Mutating a nanobody against a STAS domain-containing protein

Target, a STAS domain-containing protein from Leptospiraceae (possibly a single domain of it): MEIKDLDYNIQYDEATKTVKFTGSIRLQNLPAYEPIKLFLRDVAKLCQGALLTMDFRELQFVNSSGITTLSMFIIDSRKSATYQIKIKGSLNVSWQSKSLSNFKKLWDQVVLEIS

Starting nanobody: EVQLLESGGGLVQPGGSLRLSCAASGFYFRIFAMSWVRQAPGKGPEWVSGIGNLDGSTYYADSVQGRFTISRDNSKNTLYLQMNSLRAEDTAVYYCARVDMDYDDSSRFHFTIDSRGQGTLVTVSS

The predicted pose of the binder on its target:
Amino acid sequence: MEIKDLDYNIQYDEATKTVKFTGSIRLQNLPAYEPIKLFLRDVAKLCQGALLTMDFRELQFVNSSGITTLSMFIIDSRKSATYQIKIKGSLNVSWQSKSLSNFKKLWDQVVLEIS
Amino acid sequence: EVQLLESGGGLVQPGGSLRLSCAASGFYFRIFAMSWVRQAPGKGPEWVSGIGNLDGSTYYADSVQGRFTISRDNSKNTLYLQMNSLRAEDTAVYYCARVDMDYDDSSRFHFTIDSRGQGTLVTVSS
């Protein structure tokens, strides 16, 4: 499963149960993020009873609506509680050091792997 | 339904201070970026300040840098603007806004207003 754009790519690998984000996501508003929201919902269906890895290490930028969209996914995942989430992040990417650690405030069972 | 209710405006002398508040309801306040936008009489809207979702990063227009402080209390669903050293040119209706912000681009800072309140009037006059 994949979303391919000129500025970013989101790809799910079933073998590793990993969704990888690459590039820069700067969609104009929250409604524009609907395709990404639906993509993550479909990925979650494939990860029932398992650990979903969300790999942000190559996501250089995401705007505030993108952070809102990811936050909604974490909240929805906590509410269903039918899979666990691990987040891979990078200390070298400015948005990640603060925003990723704050995802645990939305769901304390999220595992953070920031390097 | 998104609801934003501004308060704390009034008449103040130059050099004075005011604190604006914005009560938010109808959405998960803590996961949205927020801004203050002002509109002076006969002028277009002007972005004043923004605060990031989750990370709490703050941003200011050059015209208010060092005089205004934006903050939020996620436990009370409330956005604040502390305005110090007020000047006549700060006279405007101040709006609380839920926004999309592109706050990682130092060369191209811009935002889109998603929702805003009815505003609160600040008048700075001697």
């Amino acid at each position: 499963m994949e979303i391919k754009d000129l500025d970013y790519n989101i790809q799910y690998d079933e073998a590793t149960k990993t969704v990888k984000f690459t590039g820069s996501i700067r969609l104009q508003n929250l409604p524009a993020y609907e395709p990404i929201k639906l993509f993550l919902r479909d990925v979650a269906k494939l990860c029932q009873g398992a650990l979903l890895t969300m790999d942000f290490r190559e996501l250089q930028f995401v705007n505030s609506s993108g952070i809102t969209t990811l936050s909604m996914f974490i909240i929805d995942s906590r509410k269903s509680a039918t899979y666990q989430i691990k987040i891979k992040g990078s200390l070298n990417v400015s948005w990640q050091s603060k925003s990723l650690s704050n995802f645990k405030k939305l769901w304390d069972q999220v595992v953070l792997e920031i390097s | 339904e998104v609801q934003l209710l501004e308060s704390g405006g009034g008449l103040v002398q130059p050099g004075g201070s005011l604190r604006l508040s914005c009560a938010a309801s109808g959405f998960y306040f803590r996961i949205f970026a927020m801004s203050w936008v002002r509109q002076a009489p006969g002028k277009g809207p002007e972005w004043v300040s923004g605060i990031g979702n989750l990370d709490g990063s703050t941003y200011y227009a050059d015209s208010v840098q060092g005089r205004f402080t934006i903050s939020r209390d996620n436990s009370k669903n409330t956005l604040y603007l502390q305005m110090n050293s007020l000047r006549a040119e700060d006279t405007a209706v101040y709006y609380c806004a839920r926004v999309d912000m592109d706050y990682d681009d130092s060369s191209r800072f811009h935002f889109t207003i998603d929702s805003r309140g009815q505003g609160t009037l600040v008048t700075v006059s001697s």

The nanobody's CDR1 and CDR2 loops sit on a helical surface that includes target Thr68, Met72 and Asn102, while CDR3 reaches target Ser64, Ser65 and the loop residue Arg26. Numbering is sequential along each chain, not by an antibody scheme. All structures and binding effects here come from computation, not measurement. Each variant is built from and compared with the reference, the best design so far.

Binder Asp55, in CDR2, rests against target Lys98. Is the D55H variant worth synthesizing for tighter binding?

Prediction: No, it probably binds worse. Its placement on the target is uncertain, but losing a negative charge beside the lysine may be the cost.

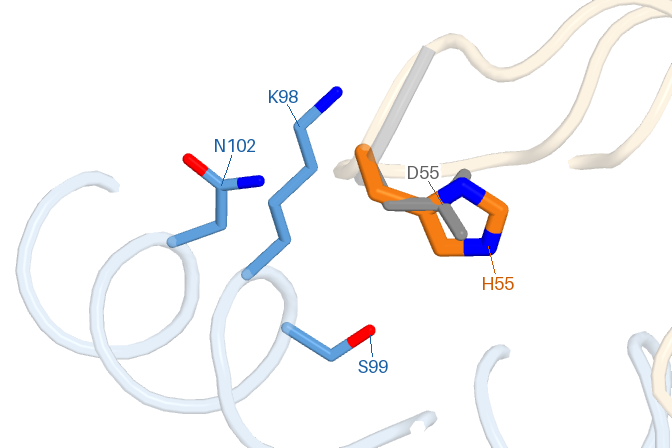
D55H, with the old side chain gray, the new one orange, and target Lys98, Ser99 and Asn102 blue. These views use one predicted model apiece and draw its polar contacts as dashes; the text goes by what most predictions agree on, which may be fewer bonds.

Binder Phe32, in CDR1, lies against target Leu30, Thr68 and Met72. Would F32N leave binding unaffected?

Prediction: No, binding would drop. No reliable bound structure emerges. A small, polar asparagine probably covers this largely hydrophobic patch poorly.

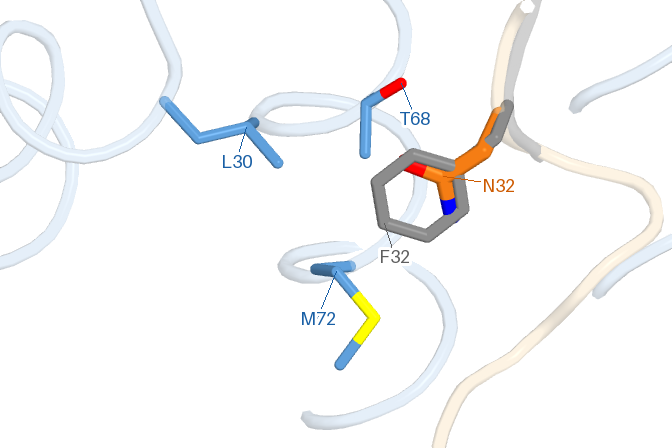
F32N with target Leu30, Thr68 and Met72.

Binder Leu54, in CDR2, touches target Ile67 and Phe103, and its backbone hydrogen-bonds to Asn102. What affinity change is expected for L54H?

Prediction: None to speak of, so the reference stays. Histidine keeps the backbone bond and touches target Ser99 instead, suggesting some tolerance here.

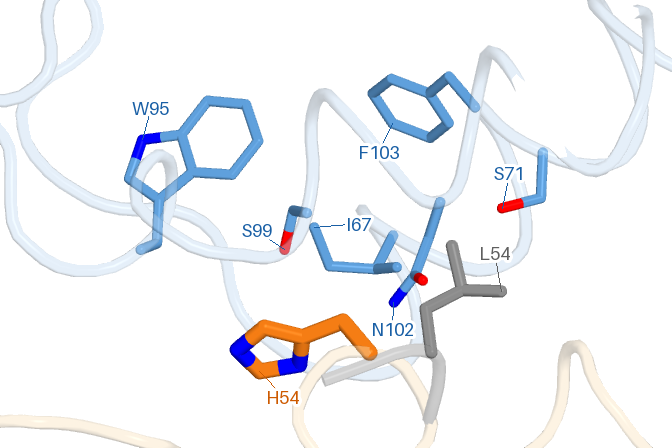
L54H with target Ile67, Ser99, Asn102 and Phe103.

Binder Asp100, in CDR3, touches target Asn29 and hydrogen-bonds to Ser65. Should I worry that D100L might wreck binding?

Prediction: Yes, binding is expected to worsen greatly. The new contacts are uncertain, but leucine's side chain cannot hydrogen-bond, a likely handicap in this polar spot.

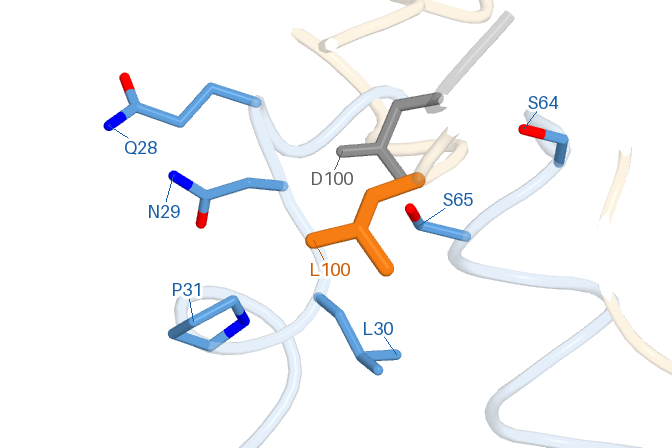
D100L laid onto the reference pose, with target Asn29, Ser64 and Ser65.

Binder Met101, in CDR3, hydrogen-bonds through its backbone to target Ser64. Is M101P worth making for tighter binding?

Prediction: No, it probably binds far worse. The variant cannot be placed reliably. Proline lacks an amide hydrogen and restricts the backbone, which may disrupt the pairing with Ser64.

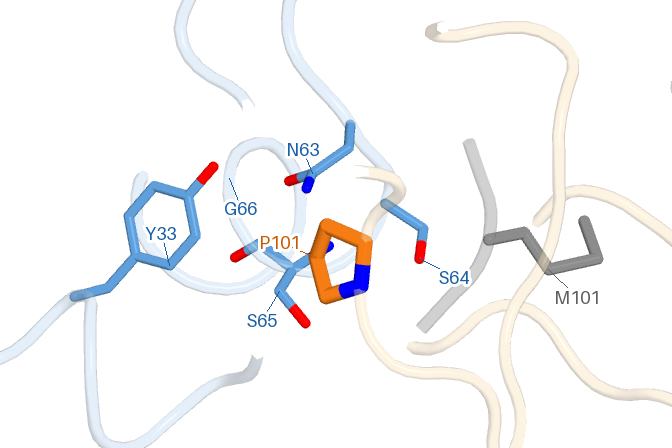
M101P laid onto the reference pose, with target Asn63, Ser64 and Ser65.

Binder Asp104, in CDR3, only grazes target Phe61. Is it true that D104W would leave binding unaffected?

Prediction: No, binding would fall, and the bound arrangement is unclear. So slight an original contact does not explain the loss.

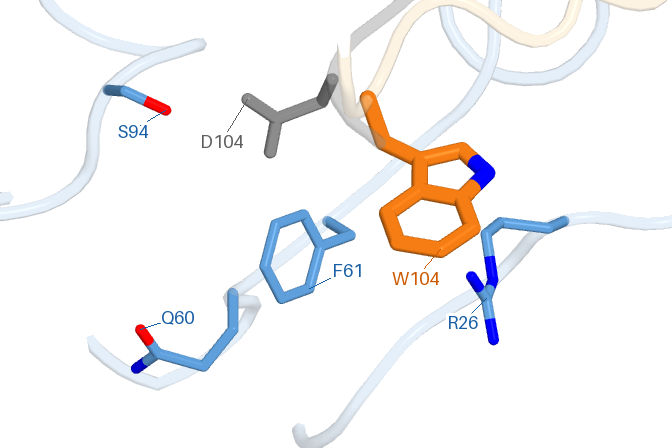
D104W with target Arg26, Gln60 and Phe61.

Binder Asp55 still lies against target Lys98. What is the expected affinity change for D55G?

Prediction: A large decrease, with no dependable pose. Like histidine, glycine removes the negative charge, and it may also loosen CDR2.

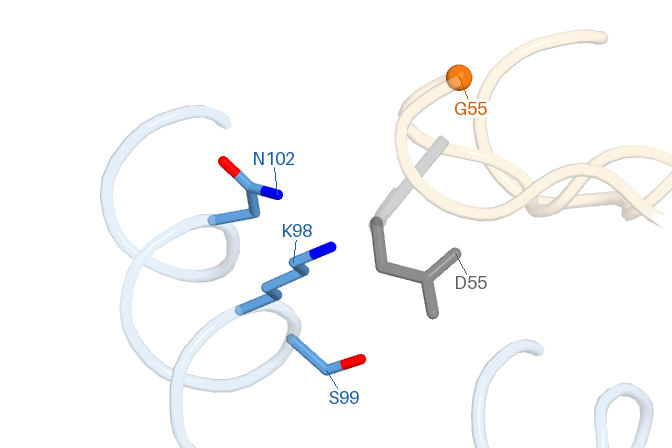
D55G laid onto the reference pose, with target Lys98, Ser99 and Asn102.

Binder Met101 holds target Ser64 through its backbone. Should I be concerned that M101L might spoil binding?

Prediction: Yes, binding is expected to weaken. The backbone bonds survive, so the contacts leave the preference for methionine unexplained.

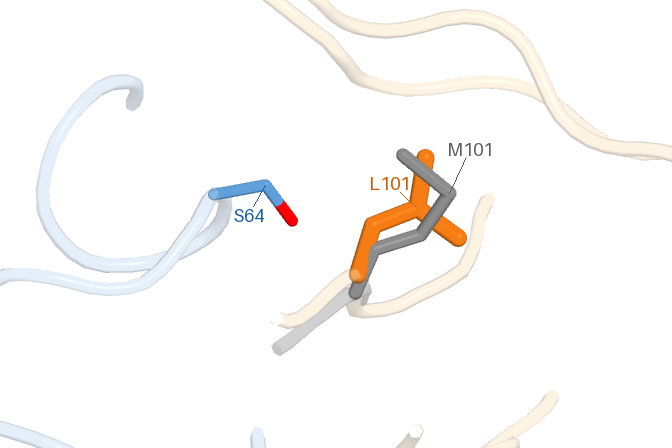
M101L with target Ser64.

Binder Asp102, in CDR3, touches target Phe61 and forms a salt bridge with Arg26. Is D102W worth synthesizing for tighter binding?

Prediction: Yes, likely worth it, and it becomes the reference. Tryptophan lies against target Asn63, and its broad surface may outweigh the lost salt bridge.

Other contacts shift too, clouding the cause. Binder Leu54 gains target Leu106 but loses Ile67 and its backbone bond to Asn102. Binder Asp55 swaps packing against target Lys98 for a backbone hydrogen bond, and binder Arg30 nears the like-charged target Arg78.

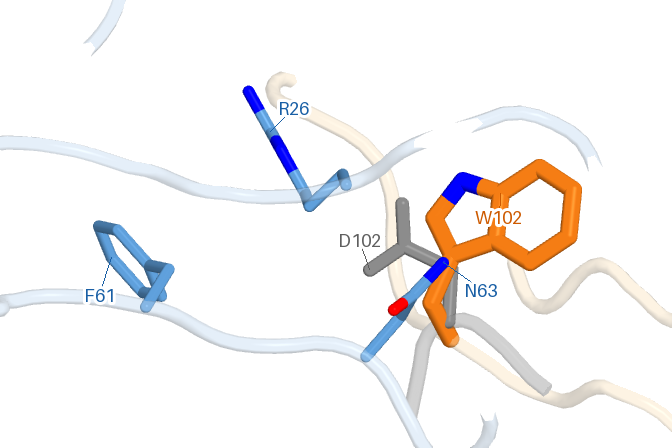
D102W with target Arg26, Phe61 and Asn63.

Binder Asp100 now hydrogen-bonds to target Asn63, Ser64 and Ser65. Would D100H leave binding as it is?

Prediction: No, binding would drop sharply. No trustworthy pose results, and the ring may be too bulky for this hydrogen-bond network.

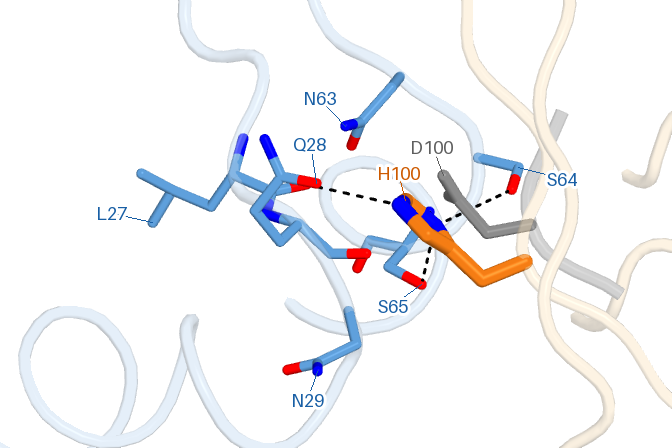
D100H with target Asn63, Ser64 and Ser65.

Starting from the same bonds of binder Asp100, what affinity change is expected for D100N?

Prediction: A large increase, and the mutation joins D102W in the reference. Asparagine hydrogen-bonds to target Ser64 and Ser65 and to the backbones of Leu27, Gln28 and Ser65. Binder Thr112 gains a bond to the target Gln28 backbone, while binder Arg30 loses contact with target Leu106. Asparagine has aspartate's shape but can donate hydrogen bonds, which probably suits backbone carbonyls.

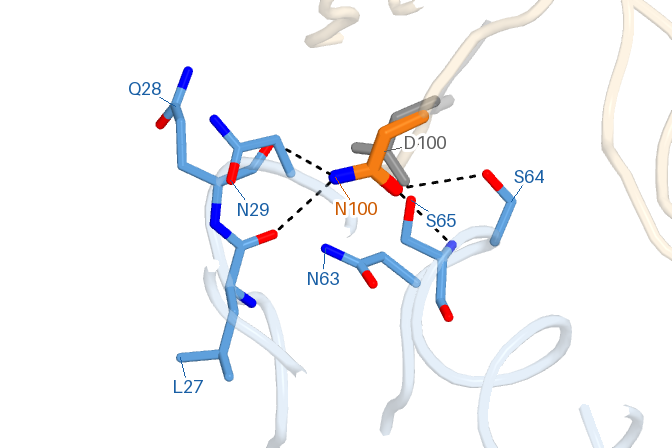
D100N with target Leu27, Gln28, Ser64 and Ser65.

Binder Asn100 links the target's Leu27 and Gln28 to Ser64 and Ser65. Should I worry about N100S?

Prediction: Yes, binding should be much weaker. Its contacts cannot be assigned reliably, but serine, though polar, is probably too short to span the gap.

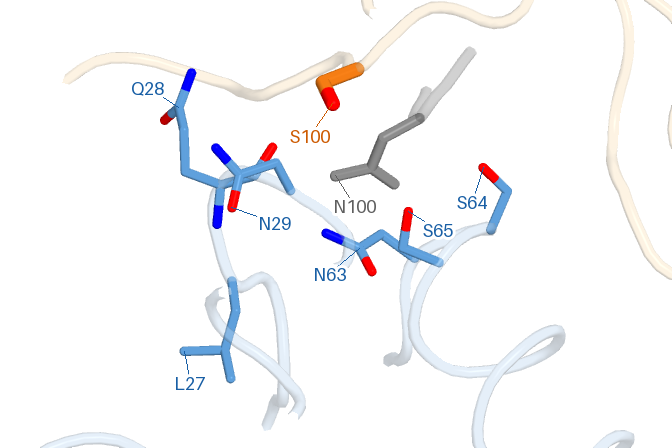
N100S laid onto the reference pose, with target Leu27, Gln28, Ser64 and Ser65.

Binder Leu54 now rests on target Asn102 and Leu106. Is L54F worth making for tighter binding?

Prediction: Yes, it likely binds better, and the mutation enters the reference. Phenylalanine touches the same residues, perhaps covering them more fully with its larger hydrophobic surface.

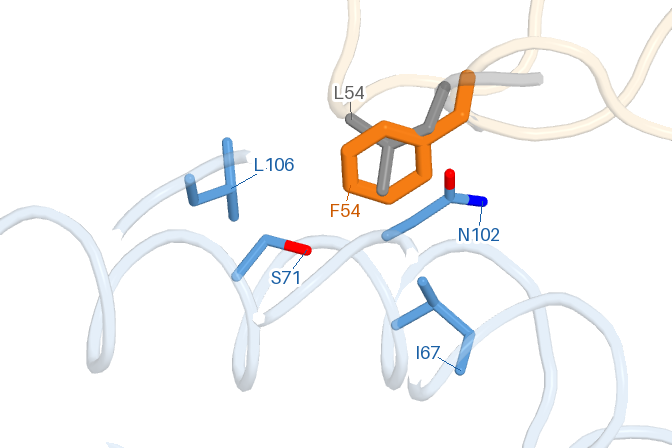
L54F with target Asn102 and Leu106.

Binder Ser57, in CDR2, has no consistent contact with the target. Is it true that S57T would leave binding unaffected?

Prediction: Yes, essentially unaffected, and the reference keeps serine. Threonine also makes no lasting contact, which probably explains the tolerance, although binder Asn100 loses a bond that the reference makes to the target Ser64 backbone.

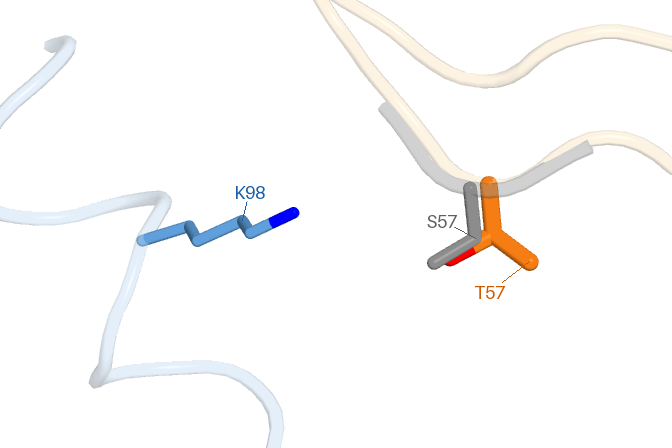
S57T with target Lys98.

In the reference, binder Asn100 bonds to the backbones of target Leu27, Gln28, Ser64 and Ser65, and to both serine side chains. What is the expected affinity change for N100D?

Prediction: A large decrease. Aspartate touches target Asn29 and Ser65 but hydrogen-bonds only to Ser65. Binder Trp102 and Tyr103 lose contacts with target Arg26, and binder Thr112 stops packing against target Gln28. The neutral amide thus seems to help position much of CDR3.

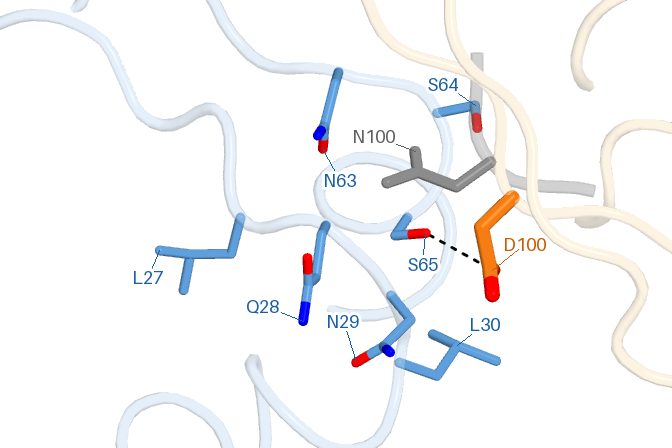
N100D with target Leu27, Gln28, Asn29, Ser64 and Ser65.

The best design overall is L54F/D100N/D102W, predicted to bind far better than the start and with a confidently modelled interface: EVQLLESGGGLVQPGGSLRLSCAASGFYFRIFAMSWVRQAPGKGPEWVSGIGNFDGSTYYADSVQGRFTISRDNSKNTLYLQMNSLRAEDTAVYYCARVNMWYDDSSRFHFTIDSRGQGTLVTVSS

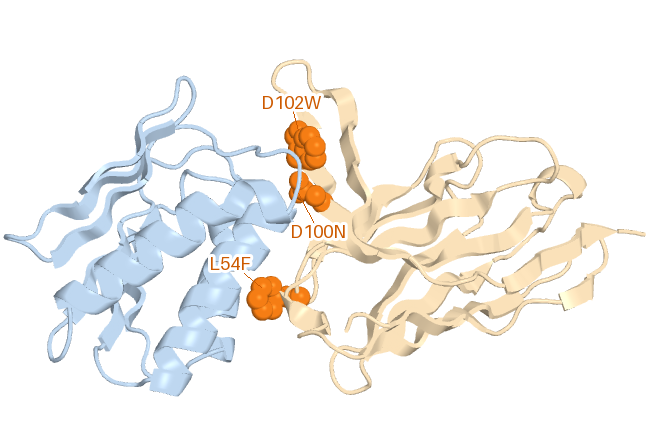
The final complex, with the target pale blue, the binder pale orange and the L54F/D100N/D102W side chains as orange spheres.

The predictions favor, above all, asparagine at binder position 100, where a compact, neutral amide can join the target's Leu27 and Gln28 to Ser64 and Ser65. Beside it they favor Met101, whose backbone pairs with target Ser64, and tryptophan at 102, against target Arg26, Gln28 and Asn63. On the helices they favor hydrophobic rings: binder Phe32 on target Leu30, Thr68 and Met72, and binder Phe54 on target Asn102 and Leu106.

Several untested binder positions also carry the modelled interface. Tyr28, Ile31 and Asn53 pack and hydrogen-bond along the helices, Tyr103 and Thr112 bond to the target loop, and Asp105 forms a salt bridge with target Arg26.

The predictions disfavor aspartate, leucine, histidine or serine at binder position 100, proline or leucine at 101, asparagine at 32, tryptophan at 104, and giving up the acidic Asp55 for histidine or glycine.